Designing a minibinder against tail completion protein gp17

A lone tyrosine stands out in an alanine-rich site, shared with leucines and several basic residues, on tail completion protein gp17 from Pseudomonadota. This site is the target of a 66-residue binder with three helices.

Target sequence: MEEDLRALLIADAGVAAAVAARVSWGGRPQGSDLPAILLHLVARPGAHLLDGPSGLVESRVQVDCWGRTYAGAKLAARAAERALDGFGRVGSGVIGGTRFQGIFRIVSRDMSEARIVDGGDVVEQLFATSMDFSIRHQEEP

Starting binder: MKNYSEEQLEFLDKLYRLYYVAKYGTLEELKALFEELGFDPDEAEKLAKDFKDNYEQIKEEIEANQ

The two are predicted to dock like this:
Amino acid sequence: MEEDLRALLIADAGVAAAVAARVSWGGRPQGSDLPAILLHLVARPGAHLLDGPSGLVESRVQVDCWGRTYAGAKLAARAAERALDGFGRVGSGVIGGTRFQGIFRIVSRDMSEARIVDGGDVVEQLFATSMDFSIRHQEEP
Amino acid sequence: MKNYSEEQLEFLDKLYRLYYVAKYGTLEELKALFEELGFDPDEAEKLAKDFKDNYEQIKEEIEANQ
């Protein structure tokens, strides 16, 4: 699922315009690599939601859209939201070895991180919009 | 060379309009465009100010993504 979720985002025109291919699992934002999207698997409780051999899983993924500007982070987040929200409800929902049955945004929140450079002054502030998504998926046969 | 959906192209068109309006338009026009993108009025105002204040950096970053 993880590789195919990243591929979904990288394939989206709006995401590519906002962050190019700077979509990765884990890590921390670095100023030279912004704007960027960082993905974190928060939970995978889905197996207990399924009876029998269906293989349907529900995962929780945190999507952190970082930028050097407030607007840059927000536009990256909007692009990611448009690429993800509702995906798999119409069409096959298949990307690589994953069949996405539905992706839905749970929550969105703003964050920031200040950086101090030579002289002790705050010269760079990083911005993020963080979103949690519920992802229903199964392995493609 | 990917084939983009109509929705993807629509988003790109709105992104291009943001740059045009940020350069040639008023702050109020830019705010209205962010509202069209789905941001509430207070958020759209903050975004419009930030976009206009950082226009050259934002434009360069997006163009570098090409």

All structures here, and all verdicts on whether binding rises, falls or holds, are computed rather than measured. Each step alters the best design so far, and substitutions always name binder residues.

In helix 3, binder Ile58 rests against target Thr69, and Ile62 grazes target Ala17. How should the I58V, I62V variant rank against the starting design?

Result: Below it in predicted binding, with no reliable placement on the target. The shorter valines may leave gaps in the packing.

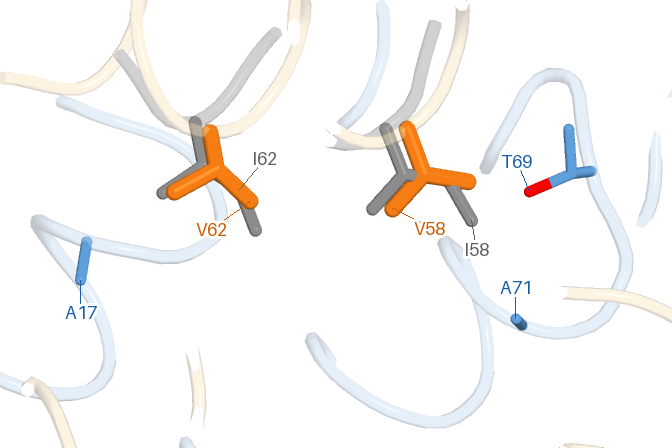
I58V and I62V, with old side chains gray, new ones orange, and target Ala17, Thr69 and Ala71 blue. Here and below, any dashes link polar atoms that lie close in one sampled model; a bond that most other predictions lack is treated as absent in the text.

Binder Tyr4, in the opening loop, lies against target Ala13, while Leu15 in helix 1 brushes target Ala17 and Leu75. Do Y4F and L15E sacrifice binding strength?

Result: Yes, predicted strength falls, and the bound arrangement is uncertain. A charged glutamate probably suits these nonpolar neighbours poorly.

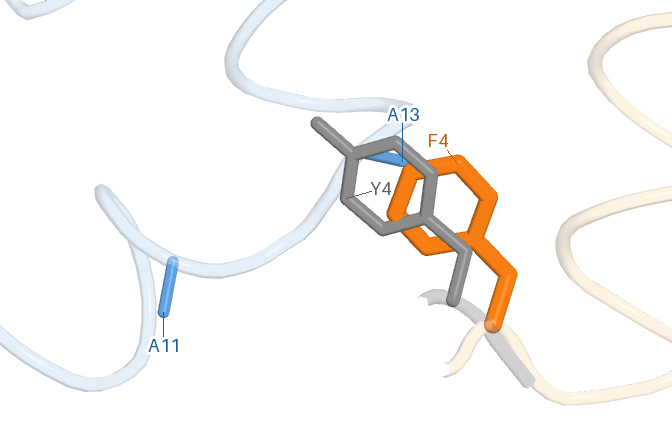
Y4F with target Ala11 and Ala13.

In helix 1, binder Glu7 makes a backbone hydrogen bond to target Arg82, and Phe11 covers target Gly14, Arg78, Ala79 and Arg82. What is the effect of E7I and F11N?

Result: Unfavourable, as modelled binding suffers and the new contacts cannot be trusted. Small, polar asparagine may be a poor replacement for the ring.

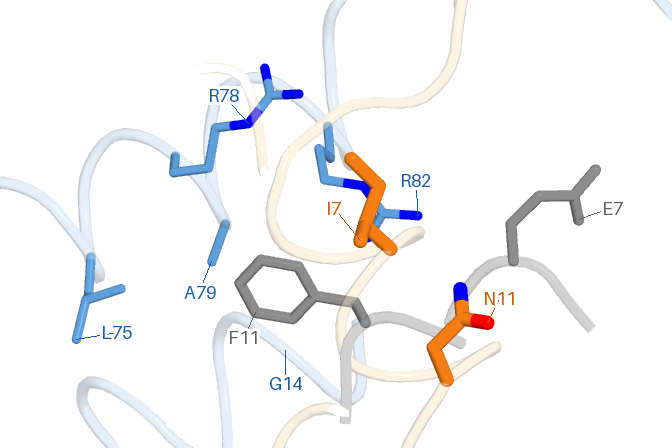
F11N and E7I, overlaid on the earlier pose, with target Gly14, Arg78, Ala79 and Arg82.

Also in helix 1, binder Gln8 hydrogen-bonds to target Asp12, and Leu18 meets target Leu75. Is binding lost with Q8L and L18Q?

Result: Yes, it is predicted to decline, and no dependable pose emerges. Giving up either the hydrogen bond or the leucine pairing could be responsible.

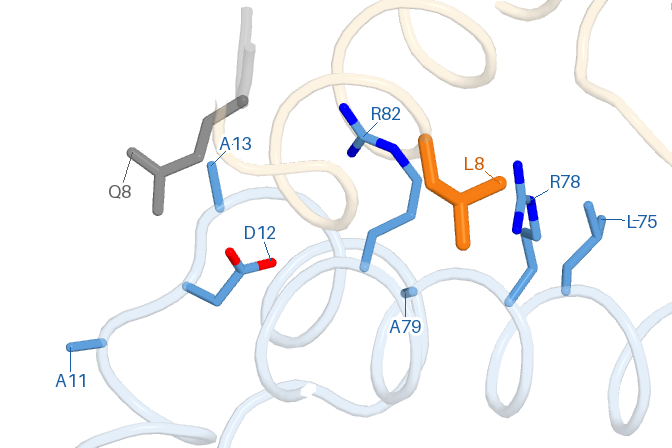
Q8L, overlaid on the earlier pose, with target Ala11, Asp12 and Ala13.

Binder Leu15 skims target Ala17 and Leu75, and Phe39, in the loop after helix 2, leans on target Lys74 and Arg78. Would you agree that L15M with F39V makes a better binder?

Result: Disagree; it is predicted to bind far worse, in no clear orientation. Valine probably cannot cover the hydrocarbon stems of lysine and arginine as a ring does, though methionine may share the blame.

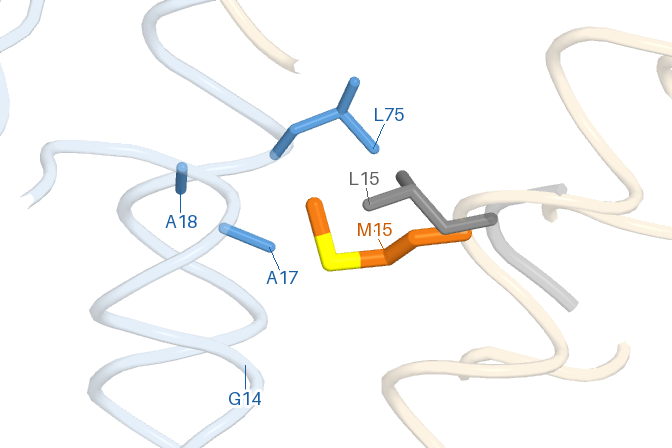
L15M with target Gly14, Ala17, Ala18 and Leu75.

In helix 3, binder Phe51 sits against target Ala71 and Leu75, and Gln57 just reaches target Arg68 and Thr69. Is F51W with Q57A beneficial, detrimental or neutral?

Result: Detrimental in the prediction. Trp51 keeps both partners, Ala57 grazes only Thr69, and binder Tyr19 and Glu61 gain hydrogen bonds to the target backbone. These contacts do not explain the decline.

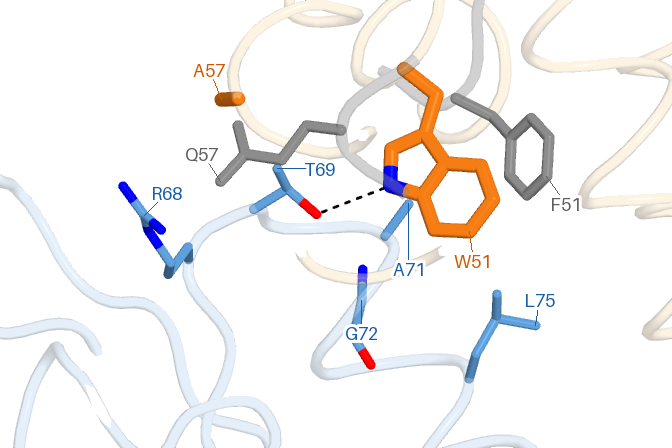
F51W and Q57A with target Arg68, Thr69, Ala71 and Leu75.

Binder Leu47 in helix 3 nestles among target Tyr70, Ala71 and Lys74, while Leu15 lightly meets target Ala17 and Leu75. Where does the L15R, L47Q variant rank against the best design so far?

Result: Far below it in computed binding, with its placement unresolved. Arginine's charge may be costly beside this nonpolar patch, although the step does not separate the two substitutions.

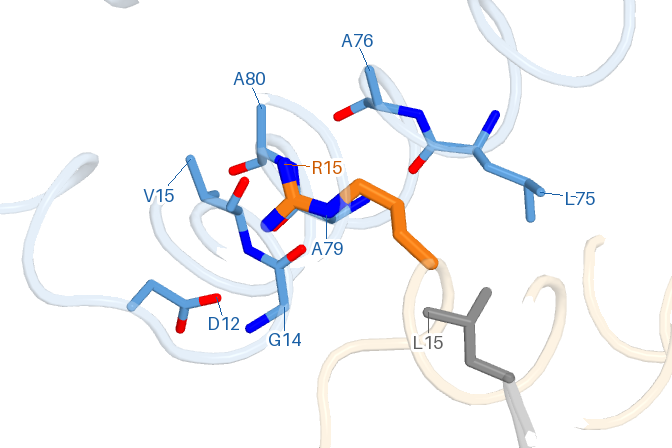
L15R, overlaid on the earlier pose, with target Gly14, Val15, Leu75 and Ala79.

Binder Asp50 in helix 3 hydrogen-bonds to the backbone of target Tyr70 and Ala71, and Phe11 spans target Gly14, Arg78, Ala79 and Arg82. Do F11Y and D50I sacrifice strength?

Result: Yes, expected strength drops, and the model settles on no firm pose. Isoleucine's side chain cannot accept hydrogen bonds, a likely cost.

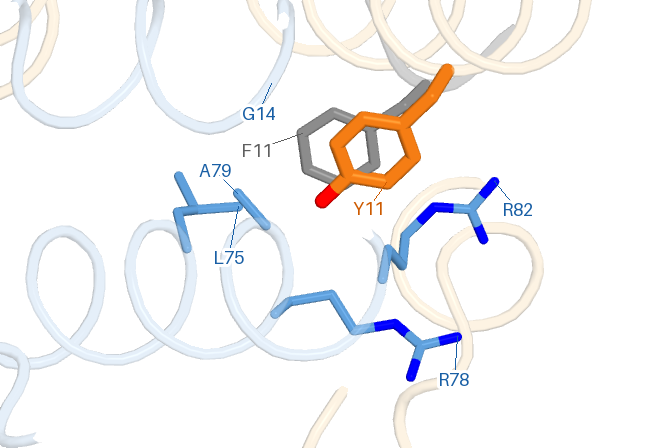
F11Y with target Gly14, Arg78, Ala79 and Arg82.

In helix 1, binder Leu12 touches target Ala13, while Tyr19 has no lasting target contact. How do L12M and Y19L affect binding?

Result: Favourably; predicted binding improves, and both are carried forward. Met12 still meets Ala13, and binder Glu43 shifts its packing from target Tyr70 to Lys74. These small changes offer no clear explanation.

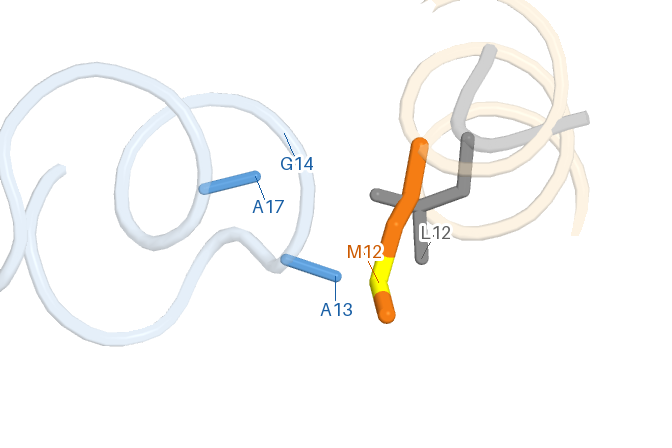
L12M with target Ala13, Gly14 and Ala17.

Binder Tyr4 now only brushes target Asp12 and Phe87, while Phe51 still covers target Ala71 and Leu75. Is binding lost with Y4I and F51E?

Result: Yes, modelled binding declines sharply, leaving no trustworthy pose. Pressing a carboxylate against alanine and leucine would strip away its water without supplying a partner, a plausible cause.

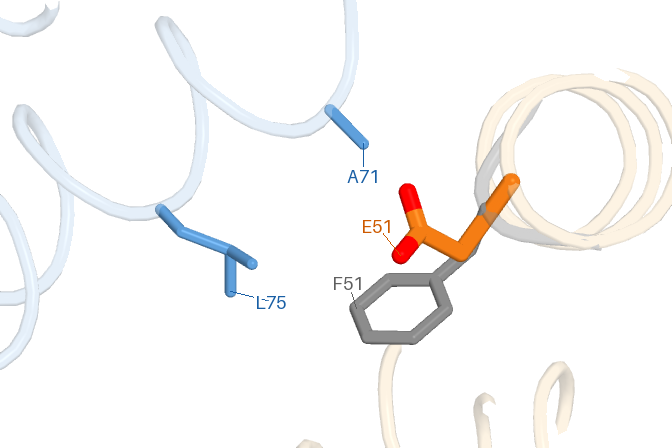
F51E, overlaid on the earlier pose, with target Ala71 and Leu75.

Binder Phe11 lies across target Gly14, Arg78, Ala79 and Arg82, and Gln57 skims target Arg68 and Thr69. The claim is that F11Y with Q57E binds better: agree or disagree?

Result: Disagree; predicted binding is about equal, and neither is kept. Glu57 forms a salt bridge with Arg68 and rests on Thr69, but Tyr11 retains only Gly14. Gain and loss may cancel.

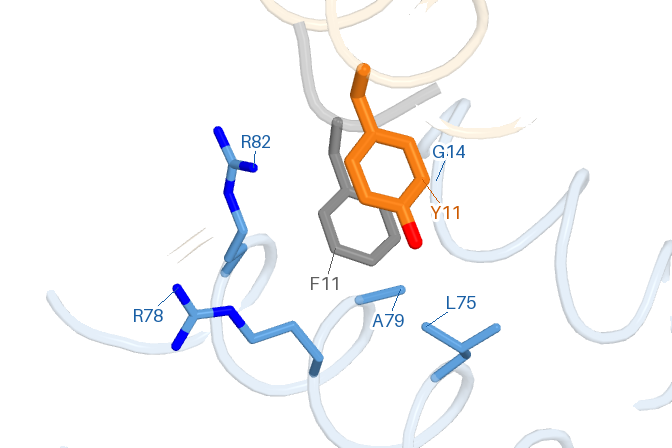
F11Y with target Gly14, Leu75, Arg78 and Arg82.

In helix 3, binder Glu60 makes no consistent target contact, and Ile62 grazes target Ala17. Which label fits E60A with I62F: beneficial, detrimental or neutral?

Result: Beneficial by computation, and both are kept. Phe62 lightly reaches target Leu75 as well as Ala17. The larger ring may fill nonpolar space, though such faint contacts are thin evidence.

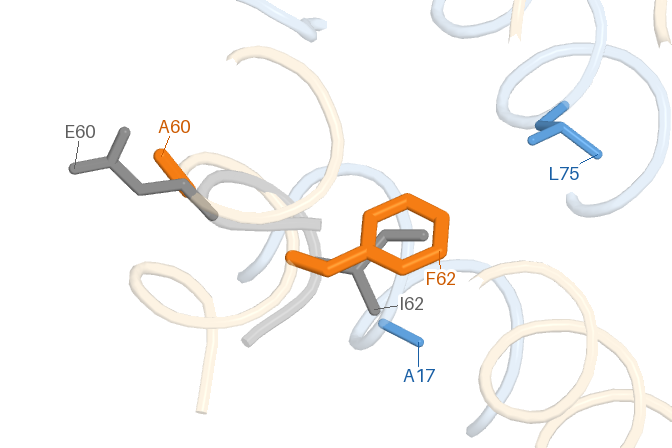
I62F and E60A with target Ala17 and Leu75.

Binder Leu15 now rests on target Gly14, and Lys46 in helix 3 lies along target Tyr70. How should the L15Y, K46L variant rank?

Result: Below the best design so far in predicted binding. Leu46 keeps Tyr70 and Tyr15 moves to target Leu75, while binder Tyr4 and Gln8 release target Ala13 and Asp12. The bulky tyrosine may displace helix 1.

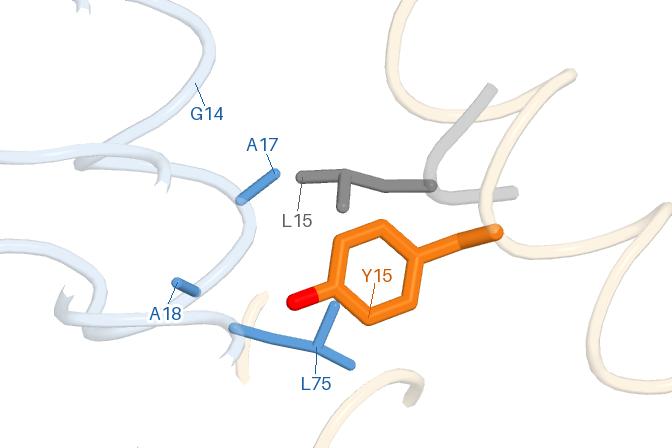
L15Y with target Gly14, Ala17, Ala18 and Leu75.

Binder Phe11 contacts target Gly14, Arg78, Ala79 and Arg82, and Leu47 contacts target Tyr70, Ala71 and Lys74. Do F11M and L47S sacrifice strength?

Result: No, modelled strength is preserved, though the pair is not adopted. Met11 keeps the ring's partners, suggesting that a flexible nonpolar chain can stand in. Ser47 only grazes its neighbours, and binder Glu43 loses its hydrogen bond to Tyr70, at no evident net cost.

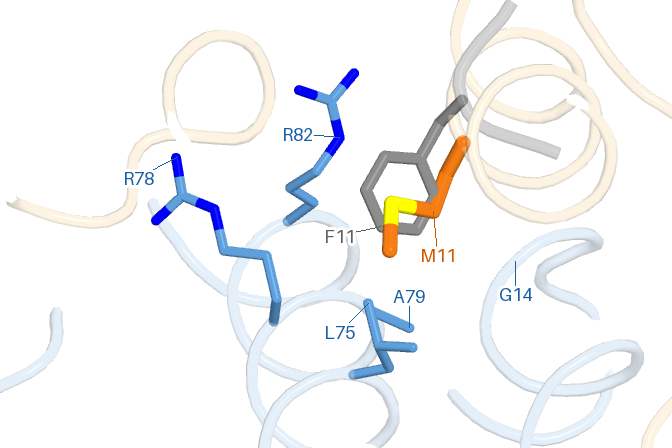
F11M with target Gly14, Arg78, Ala79 and Arg82.

In helix 1, binder Asp13 has no regular target partner, and Leu15 sits on target Gly14. What is the effect of D13E and L15Q?

Result: Favourable, as computed binding improves and both are carried forward. Gln15 stays against Gly14 and hydrogen-bonds to its backbone, Glu13 remains unengaged, and binder Phe62 settles onto target Ala17 and Leu75. Glycine leaves its backbone accessible, which may suit an uncharged amide.

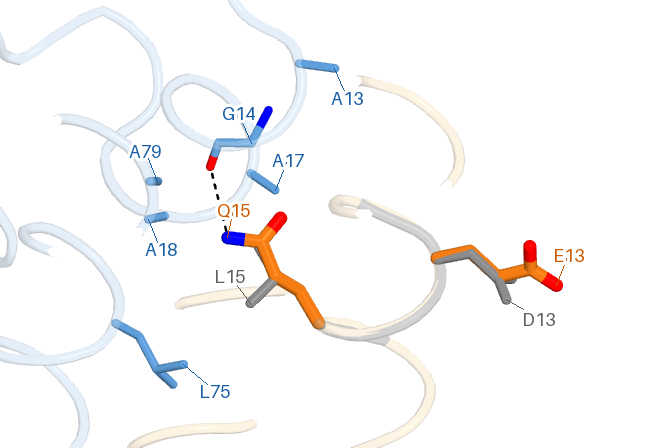
L15Q and D13E with target Ala13, Gly14, Ala17 and Leu75.

Binder Glu43 in helix 3 hydrogen-bonds to target Tyr70 and forms a salt bridge with target Lys74, though near the like charge of target Asp110. Binder Asp50 holds the backbone of target Tyr70 and Ala71. Is binding lost with E43N and D50I?

Result: Yes, predicted binding falls steeply, and the pose becomes uncertain. Removing both carboxylates probably dismantles the polar network around Tyr70.

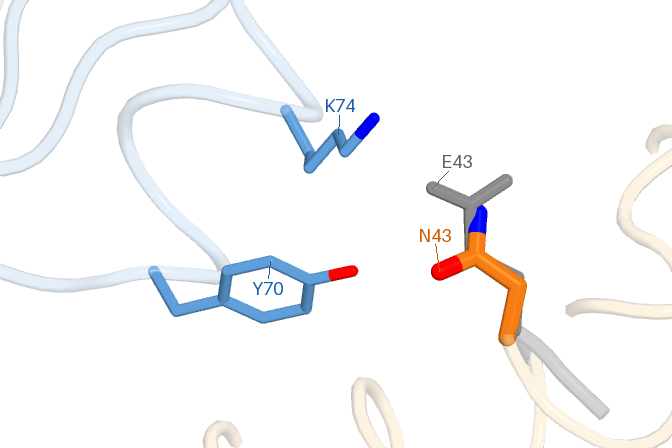
E43N, overlaid on the earlier pose, with target Tyr70 and Lys74.

Binder Leu18 meets target Leu75, and Leu37 in helix 2 makes a backbone hydrogen bond to target Arg78. Would you agree that L18V with L37Q binds better?

Result: Disagree; it is expected to bind worse. Gln37 adds a backbone bond to target Arg82, but Val18 loses Leu75, and binder Tyr4 and Gln8 lose target Ala13 and Asp12. Valine may lack the necessary reach.

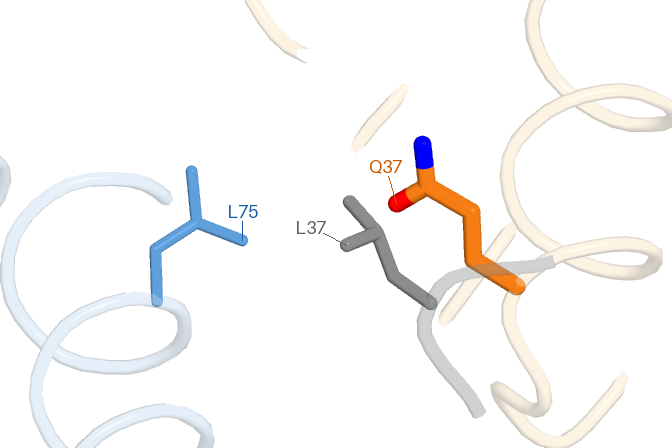
L37Q with target Leu75.

Binder Glu61 in helix 3 lies against target Pro35 and forms a salt bridge with target Arg68, while Leu18 touches target Leu75. Is L18F with E61L beneficial, detrimental or neutral?

Result: Strongly detrimental in the prediction. Leu61 keeps Pro35 without the salt bridge, Phe18 loses Leu75, and binder Tyr4 and Gln8 again let go. Both the lost charge pair and a poor fit at position 18 may contribute.

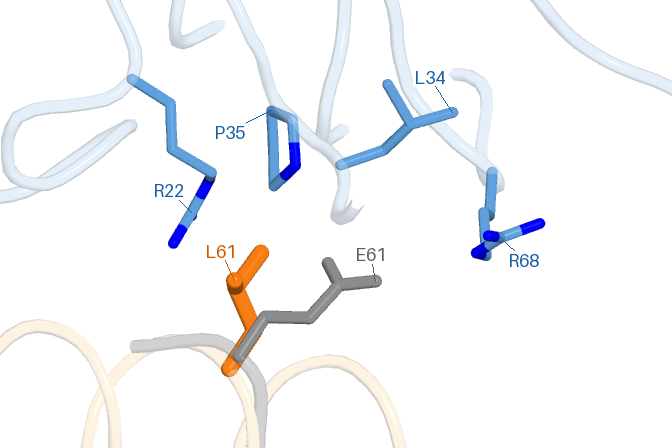
E61L with target Arg22, Leu34, Pro35 and Arg68.

Binder Gln8 hydrogen-bonds to target Asp12, and Phe11 covers target Gly14, Arg78, Ala79 and Arg82. How should the Q8F, F11M variant rank against the best design so far?

Result: Above it in predicted binding, and both are kept. Phe8 covers target Ala13, Ala16 and Ala17, and Met11 shifts onto target Ala13, Gly14 and Ala17. Binder Gln15 moves its hydrogen bond to the Ala17 backbone, while binder Tyr4 and Met12 leave Ala13. The small alanines probably offer a flat, nonpolar bed for both new side chains.

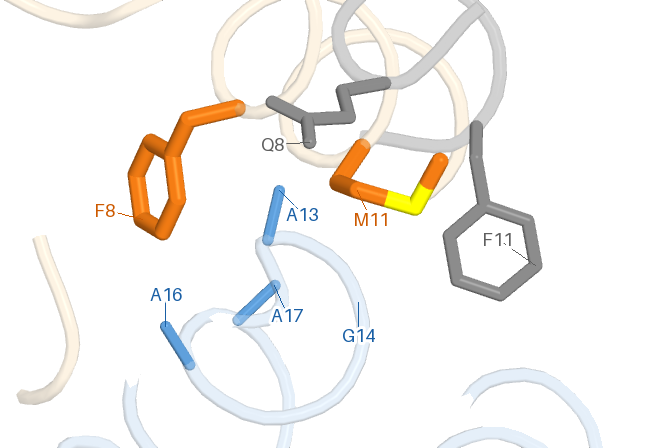
F11M and Q8F, with the old binder overlaid on the new pose, beside target Ala13, Gly14, Ala16 and Ala17.

The best design overall carries Q8F, F11M, L12M, D13E, L15Q, Y19L, E60A and I62F. It is predicted to bind far better than the start, with a confidently modelled interface.

Final binder: MKNYSEEFLEMMEKQYRLLYVAKYGTLEELKALFEELGFDPDEAEKLAKDFKDNYEQIKAEFEANQ

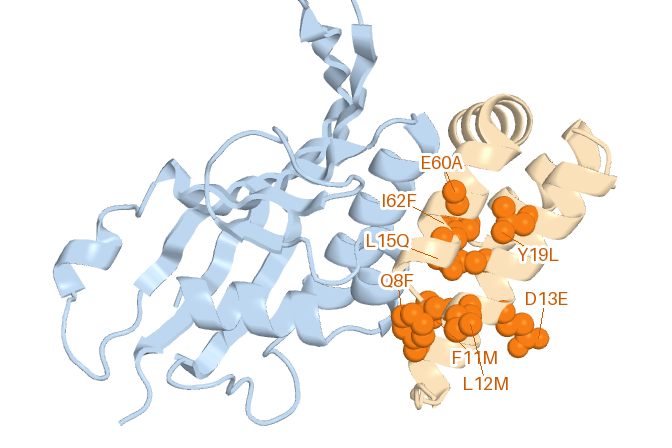
The whole final complex, with the target pale blue, the binder pale orange and side chains that differ from the start as orange spheres.

Because substitutions come in pairs, lessons about single positions are inferences. Against the target's alanine-rich helix, the predictions favour nonpolar Phe8 and Met11 on the binder, with uncharged Gln15 bonding to the target backbone. Around target Leu75 they favour phenylalanines at binder positions 39, 51 and 62. They also favour keeping binder Glu43 for target Lys74 and binder Asp50 for the backbone of target Tyr70 and Ala71. Binder Asn65, never varied, adds hydrogen bonds to target Ala17, Ala18 and Arg22.

The predictions argue against charge at binder positions 15 and 51, shrinking Phe39, enlarging Phe51, replacing Leu18, and trading Asp50 or Glu61 for hydrocarbon side chains.